The target was a Plasmodium protein containing a co-chaperone HscB C-terminal oligomerisation domain: MSPSTLRPISKIPEEENLEDSEFLAEIVQVNEQIGDPEANITLMTKEYQDKYEDHIEKIKLHFDEGNFEDILKALKKLKFINRILDRLQNV

The starting design was a 79-residue minibinder: SEEERKKEQKRKIRKMIIEILIDSAKLMADNPEARELMKEFAAADSLEDKIEIAERLLDVLQKARKEALKRYLERLSAQ

Predicted complex (target, then binder):
Amino acid sequence: MSPSTLRPISKIPEEENLEDSEFLAEIVQVNEQIGDPEANITLMTKEYQDKYEDHIEKIKLHFDEGNFEDILKALKKLKFINRILDRLQNV
Amino acid sequence: SEEERKKEQKRKIRKMIIEILIDSAKLMADNPEARELMKEFAAADSLEDKIEIAERLLDVLQKARKEALKRYLERLSAQ
């Protein structure tokens, strides 16, 4: 063990990092599915539009609460959702 | 400090919203409300004011995204 890790636990674990890992895994799967000629693109588009709107509403709530950490996390996810919608909709 | 941490989070939020708006320029092209809010955003002096205007810009983007979905579904029904 190095002197810089004398604490009994490693750097602060964050539950949001685990949630972000699951989200990124979903994004990878969806990006692969979009390339599949058997994919239901219309269903995927509607599902991701719903996710987009859900994240906008979360961001509004977090703004009202002054919860800046959660605003930032939701914005990062919204950026990926926007890119998926662009690819699904050819815009 | 906690205040410095919050200020850094606000700066990151501003940066992320700017990136989203740049990526969404095509969706928001020719939108007069977006143009006016972007002028207000540029003119605002405080970080807090910029973030408040940015929240309103996200509403405009939401409306543009809904319109884009409508056009997409219309294209599919025309196949």

The site lay along the target's helices. Binder helix 1 covered a hydrophobic patch around target F68, I71, L72 and L75, while helix 3 ran from target F63 past I56 and Y52 to T42. Charged target residues, including K60, K79 and D86, lined the edges. All structures and outcomes here were computed, and none was measured in a laboratory. Each trial edited the baseline, meaning the best design so far.

Trial 1 paired D59E with S77L, and in their presence predicted binding appeared greatly diminished. Binder D59 had formed a salt bridge with target K60, while S77 had no stable partner. Glutamate keeps the charge but reaches farther, which may have spoiled the pairing. However, the variant could not be placed reliably, and neither edit was tested alone.

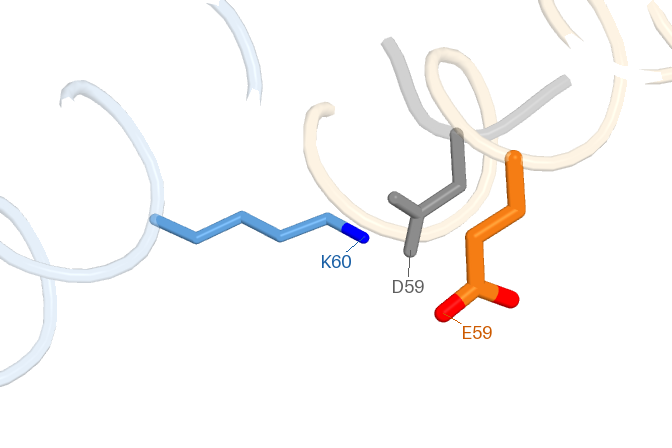
D59E beside target K60, overlaid on the baseline pose, with the old side chain gray, the new one orange and the target blue. In every panel, a dashed line is a polar contact in that particular model; the description keeps to bonds found in a majority of the models.

Under I17E and A68V in trial 2, modelled affinity went down sharply. Binder I17 had rested against target L75, and A68 had only grazed target Q89. No dependable pose emerged. A plausible cause was the cost of burying a carboxylate against a hydrophobic patch.

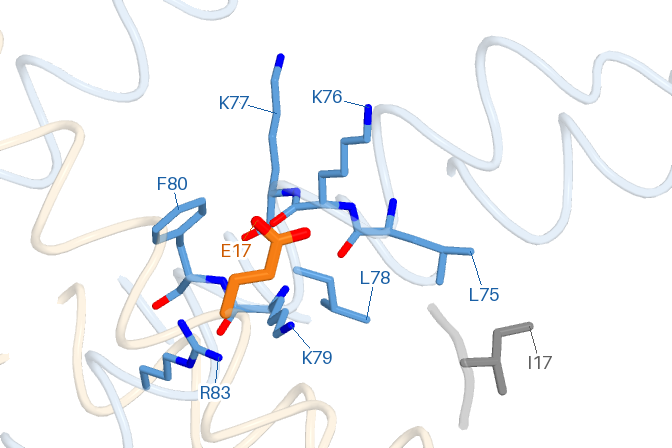
I17E overlaid on the baseline pose, near target L75, L78 and K79.

In trial 3, Q62Y and R75G left predicted affinity essentially unaltered. The tyrosine kept the glutamine's contact with target I56 and exchanged target Y52 for E53, apparently an even trade. The glycine gave up only a marginal contact with target Q89. The starting design remained the baseline.

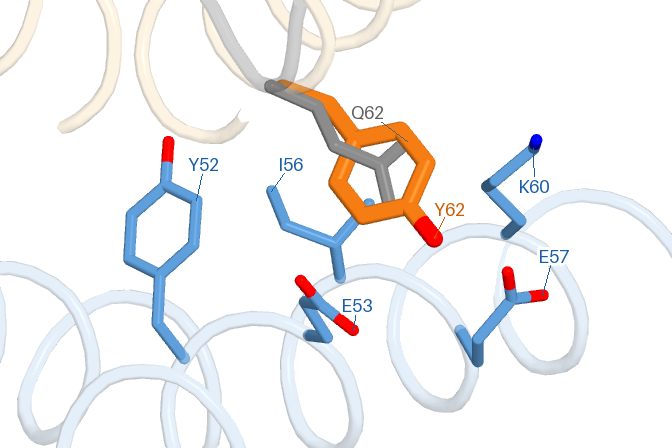
Q62Y among target Y52, E53 and I56.

Trial 4, Q62K with L69F, was flagged as a predicted affinity gain. Binder K62 retained contact with target I56 and formed a salt bridge with target E57, though it also approached the positive target K60. Where binder L69 had touched target Q49, the larger phenylalanine spread across T45, K46 and Q49. Charge pairing, broader packing or both could have helped, and both edits entered the baseline.

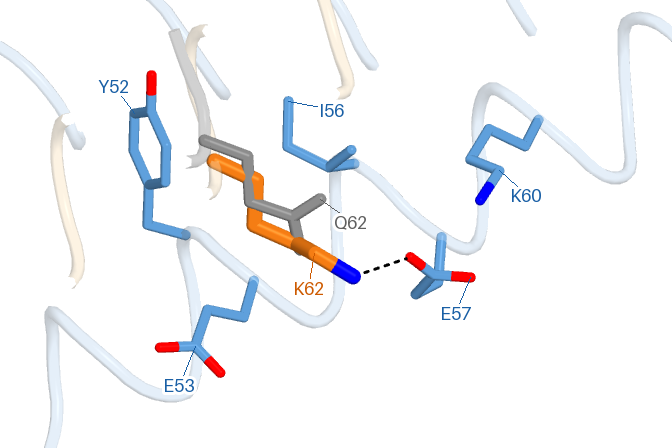
Q62K with target E53, I56, E57 and K60.

With K10N and L27M present in trial 5, computed binding appeared much weaker. Binder K10 had lain against target F68, and L27 had just brushed target N82. Asparagine lacks the long hydrocarbon stem that lets lysine cover a ring, but without a credible pose the cause stayed uncertain.

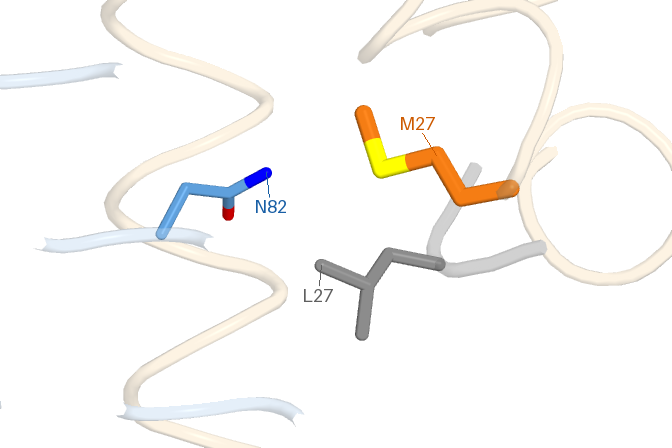
L27M overlaid on the baseline pose, beside target N82.

Under Q9L and L58F in trial 6, expected affinity went up. Binder Q9 had touched target F68, whereas leucine also reached E69 and L72. Binder F58 kept the old contacts with target I56, I59 and L75, adding L78 and a backbone hydrogen bond to Y52. Both edits plausibly covered the hydrophobic surface more fully, and they were carried forward together.

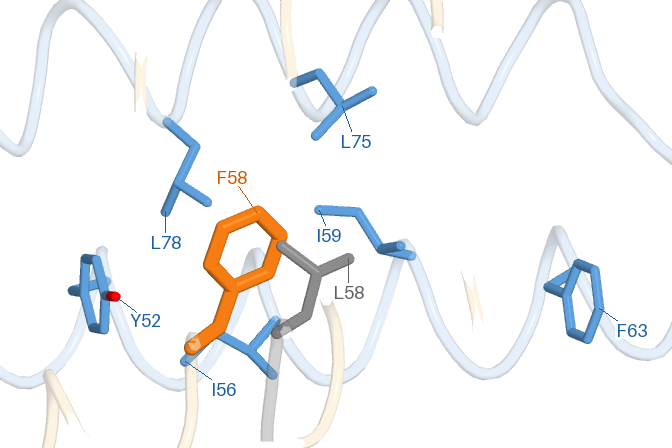
L58F among target Y52, I56, I59, L75 and L78.

In trial 7, F58K and F69V severely compromised predicted affinity. The binder lost one ring from the hydrophobic cluster around target I56 and L75, and another from the stretch between target T42 and Q49. No reliable pose remained. A charged lysine probably suited the cluster poorly, and valine may have been too short to replace the second ring.

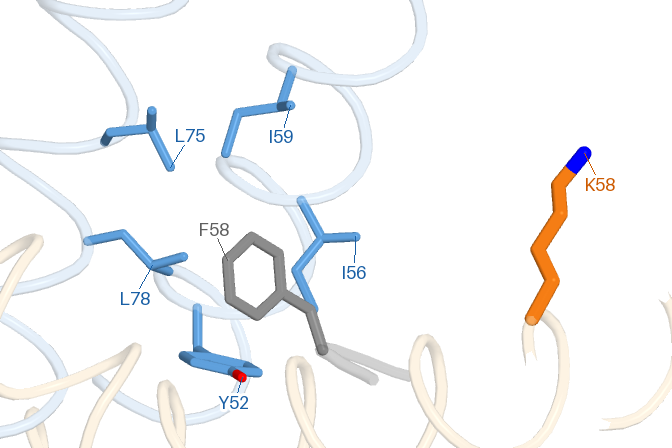
F58K overlaid on the baseline pose, facing target I56, I59, L75 and L78.

Trial 8, I13L with L27V, registered as making little difference to modelled affinity. Binder L13 met target F68, I71 and L72 just as isoleucine had, suggesting that the patch accepted either shape. Binder V27 lost only a faint contact with target D86. Neither edit was kept.

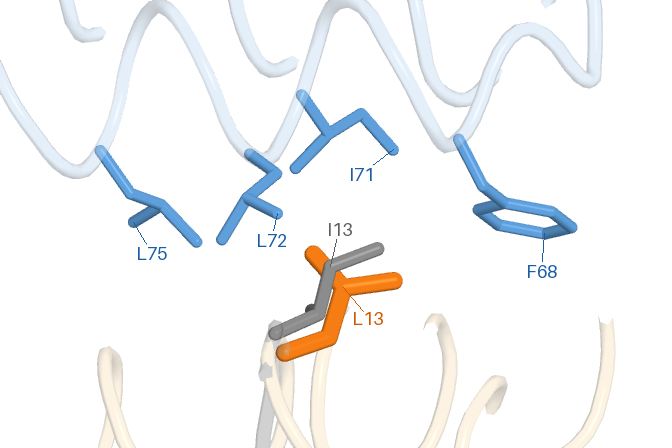
I13L against target F68, I71 and L72.

In the presence of R65N and F69L in trial 9, predicted binding appeared greatly reduced. Binder R65 had packed against target L85, formed a salt bridge with D86 and hydrogen-bonded to Q89. The short, neutral asparagine merely skimmed that region. Binder L69 kept only target T45 from the ring's broad footprint. Lost reach at either position could have contributed.

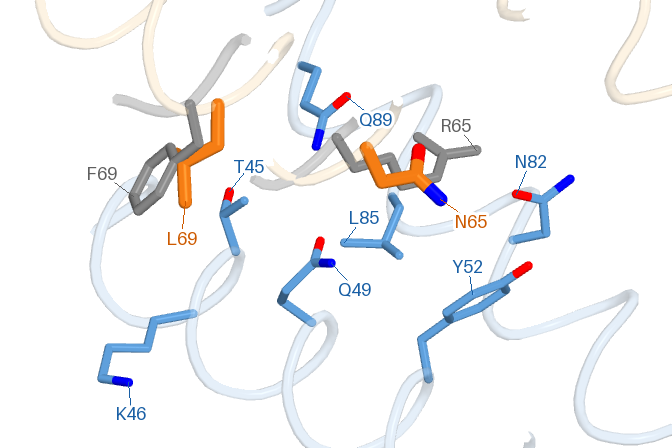
R65N and F69L with target T45, Q49, L85 and Q89.

Under S1Y and K66Y in trial 10, computed affinity went down. Binder position 1 made no lasting contact before or after. Binder K66 lost its salt bridge with target E53, and the tyrosine scarcely reached the surface. Packing also shifted elsewhere, with binder L9 leaving target L72 and binder E48 leaving target F63 and F68, so no single lost contact explained the decline.

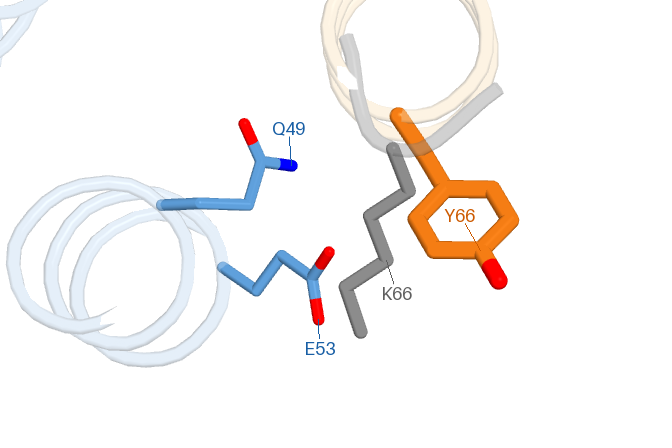
K66Y near target Q49 and E53.

In trial 11, R5S and E55A left expected affinity about the same, and the baseline stood. Binder S5 gave up the arginine's salt bridge with target E69, while A55 still touched target K60. That bridge seemed dispensable, as ion pairs often are when water competes for them.

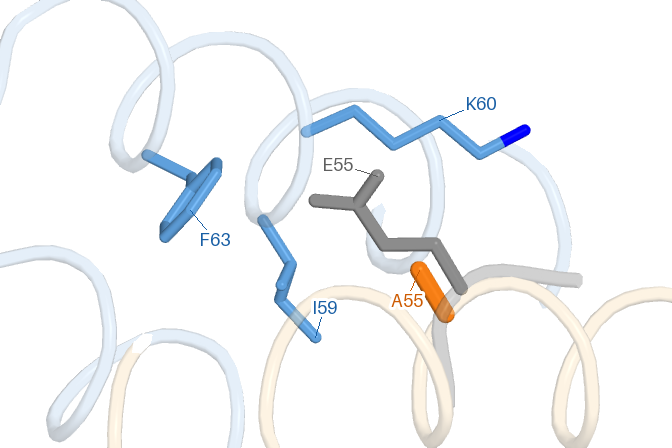
E55A beside target I59, K60 and F63.

Trial 12 combined I13L with K66F and was flagged as roughly neutral for predicted affinity, so neither was adopted. Binder L13 again preserved the hydrophobic contacts. Binder F66 lost the salt bridge with target E53, which suggested that losing this bridge was not enough to account for trial 10.

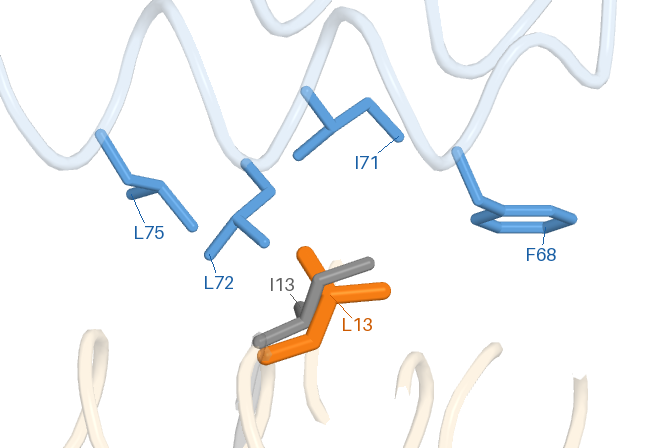
I13L with target F68, I71, L72 and L75.

With E48R and E52Q present in trial 13, modelled binding appeared unaffected. Both binder positions still leaned on target F63, although position 48 lost target F68. Charge apparently mattered little for these contacts with an aromatic ring. The baseline did not change.

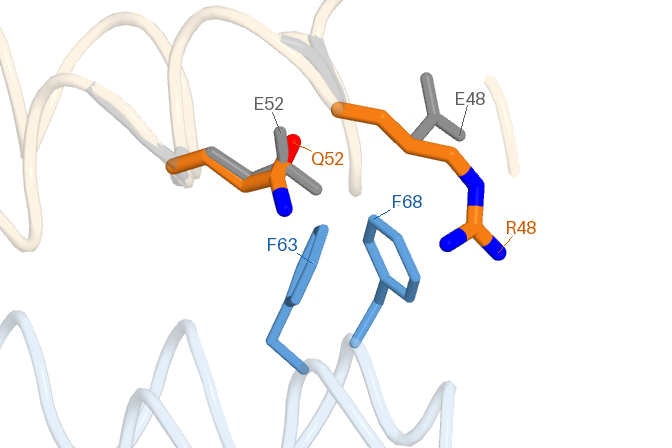
E48R and E52Q near target F63 and F68.

Under E55I and R65I in trial 14, predicted affinity fell steeply, and the binder's placement became uncertain. Binder E55 had touched target K60, but had already tolerated alanine. Isoleucine at binder position 65 could not reproduce the arginine's side-chain bonds to target D86 and Q89. Together with trial 9, this pointed toward R65, without isolating it.

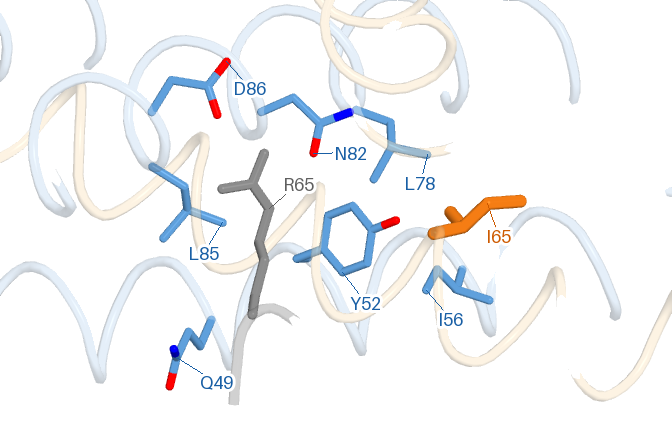
R65I overlaid on the baseline pose, near target Y52, N82, L85 and D86.

In trial 15, R5Q and F69Y left computed affinity effectively unaltered and were not retained. The bridge to target E69 again disappeared without evident cost. Binder Y69 still covered target T45, K46 and Q49, suggesting that either aromatic ring could serve.

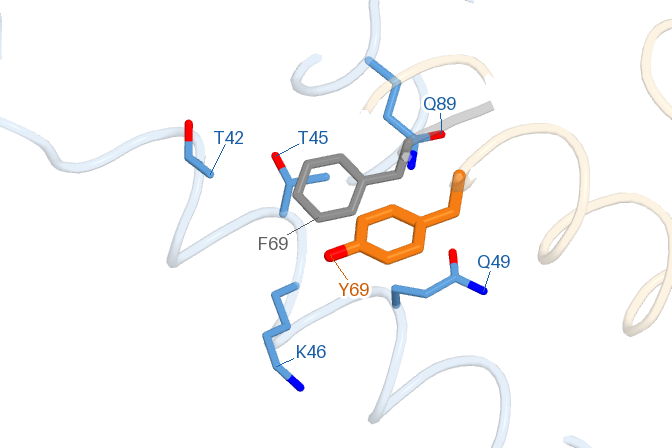
F69Y against target T42, T45, K46 and Q49.

Trial 16, I20V with Y72A, registered as a large predicted affinity loss, with no trustworthy pose. Binder I20 had nestled against target L75, L78 and K79, whereas Y72 had hardly met target T42. The smaller valine may have left a gap, though removing the tyrosine could also have affected the binder's own structure.

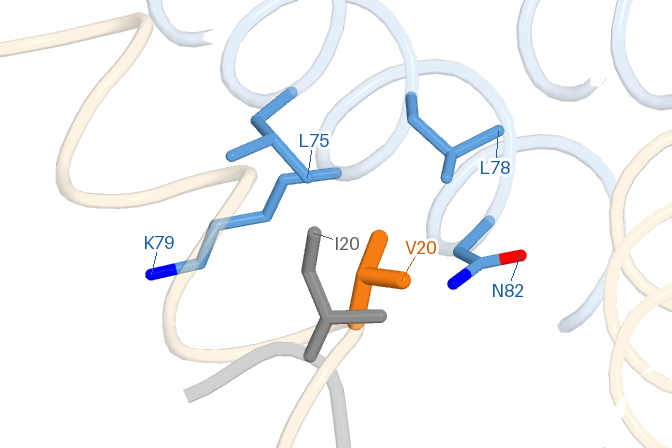
I20V overlaid on the baseline pose, beside target L75, L78 and K79.

In the presence of E55Q and A64V in trial 17, predicted binding appeared enhanced. Binder Q55 touched target K60 as glutamate had, and position 64 had no persistent target contact in either form. The contacts therefore did not explain the gain. Both edits were kept.

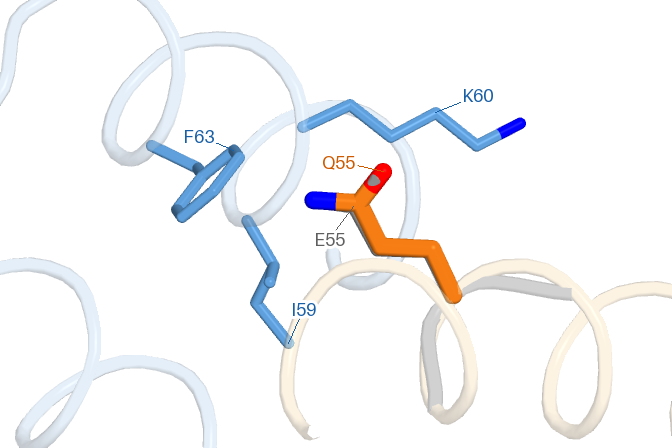
E55Q beside target I59, K60 and F63.

The best design overall carried Q9L, E55Q, L58F, Q62K, A64V and L69F, and was predicted to bind far better than the start: SEEERKKELKRKIRKMIIEILIDSAKLMADNPEARELMKEFAAADSLEDKIEIAQRLFDVLKKVRKEAFKRYLERLSAQ

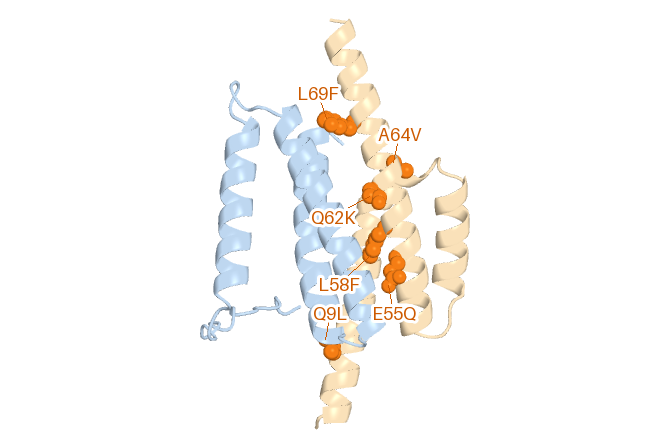
The final complex, with the target pale blue, the binder pale orange and side chains that differ from the start shown as orange spheres.

The predictions favored a hydrophobic center with long polar side chains at its edges. On binder helix 1, that meant leucine at 9, isoleucine or leucine at 13, and isoleucines at 17 and 20, covering the target from F68 to K79. On helix 3, it meant phenylalanine at 58 against target I56, L75 and L78, an aromatic ring at 69 over target T45 to Q49, and arginine at 65 reaching target D86 and Q89. The favored binder also kept D59 opposite target K60 and placed K62 near the target's acidic residues, finally pairing with E53. Binder positions 5, 48 and 52 were more forgiving.

The predictions disfavored variants that put charge at binder 17 or 58, shortened 10, 20 or 69, or replaced D59 or R65. Because the edits always came in pairs, each of these single-position preferences remained an inference.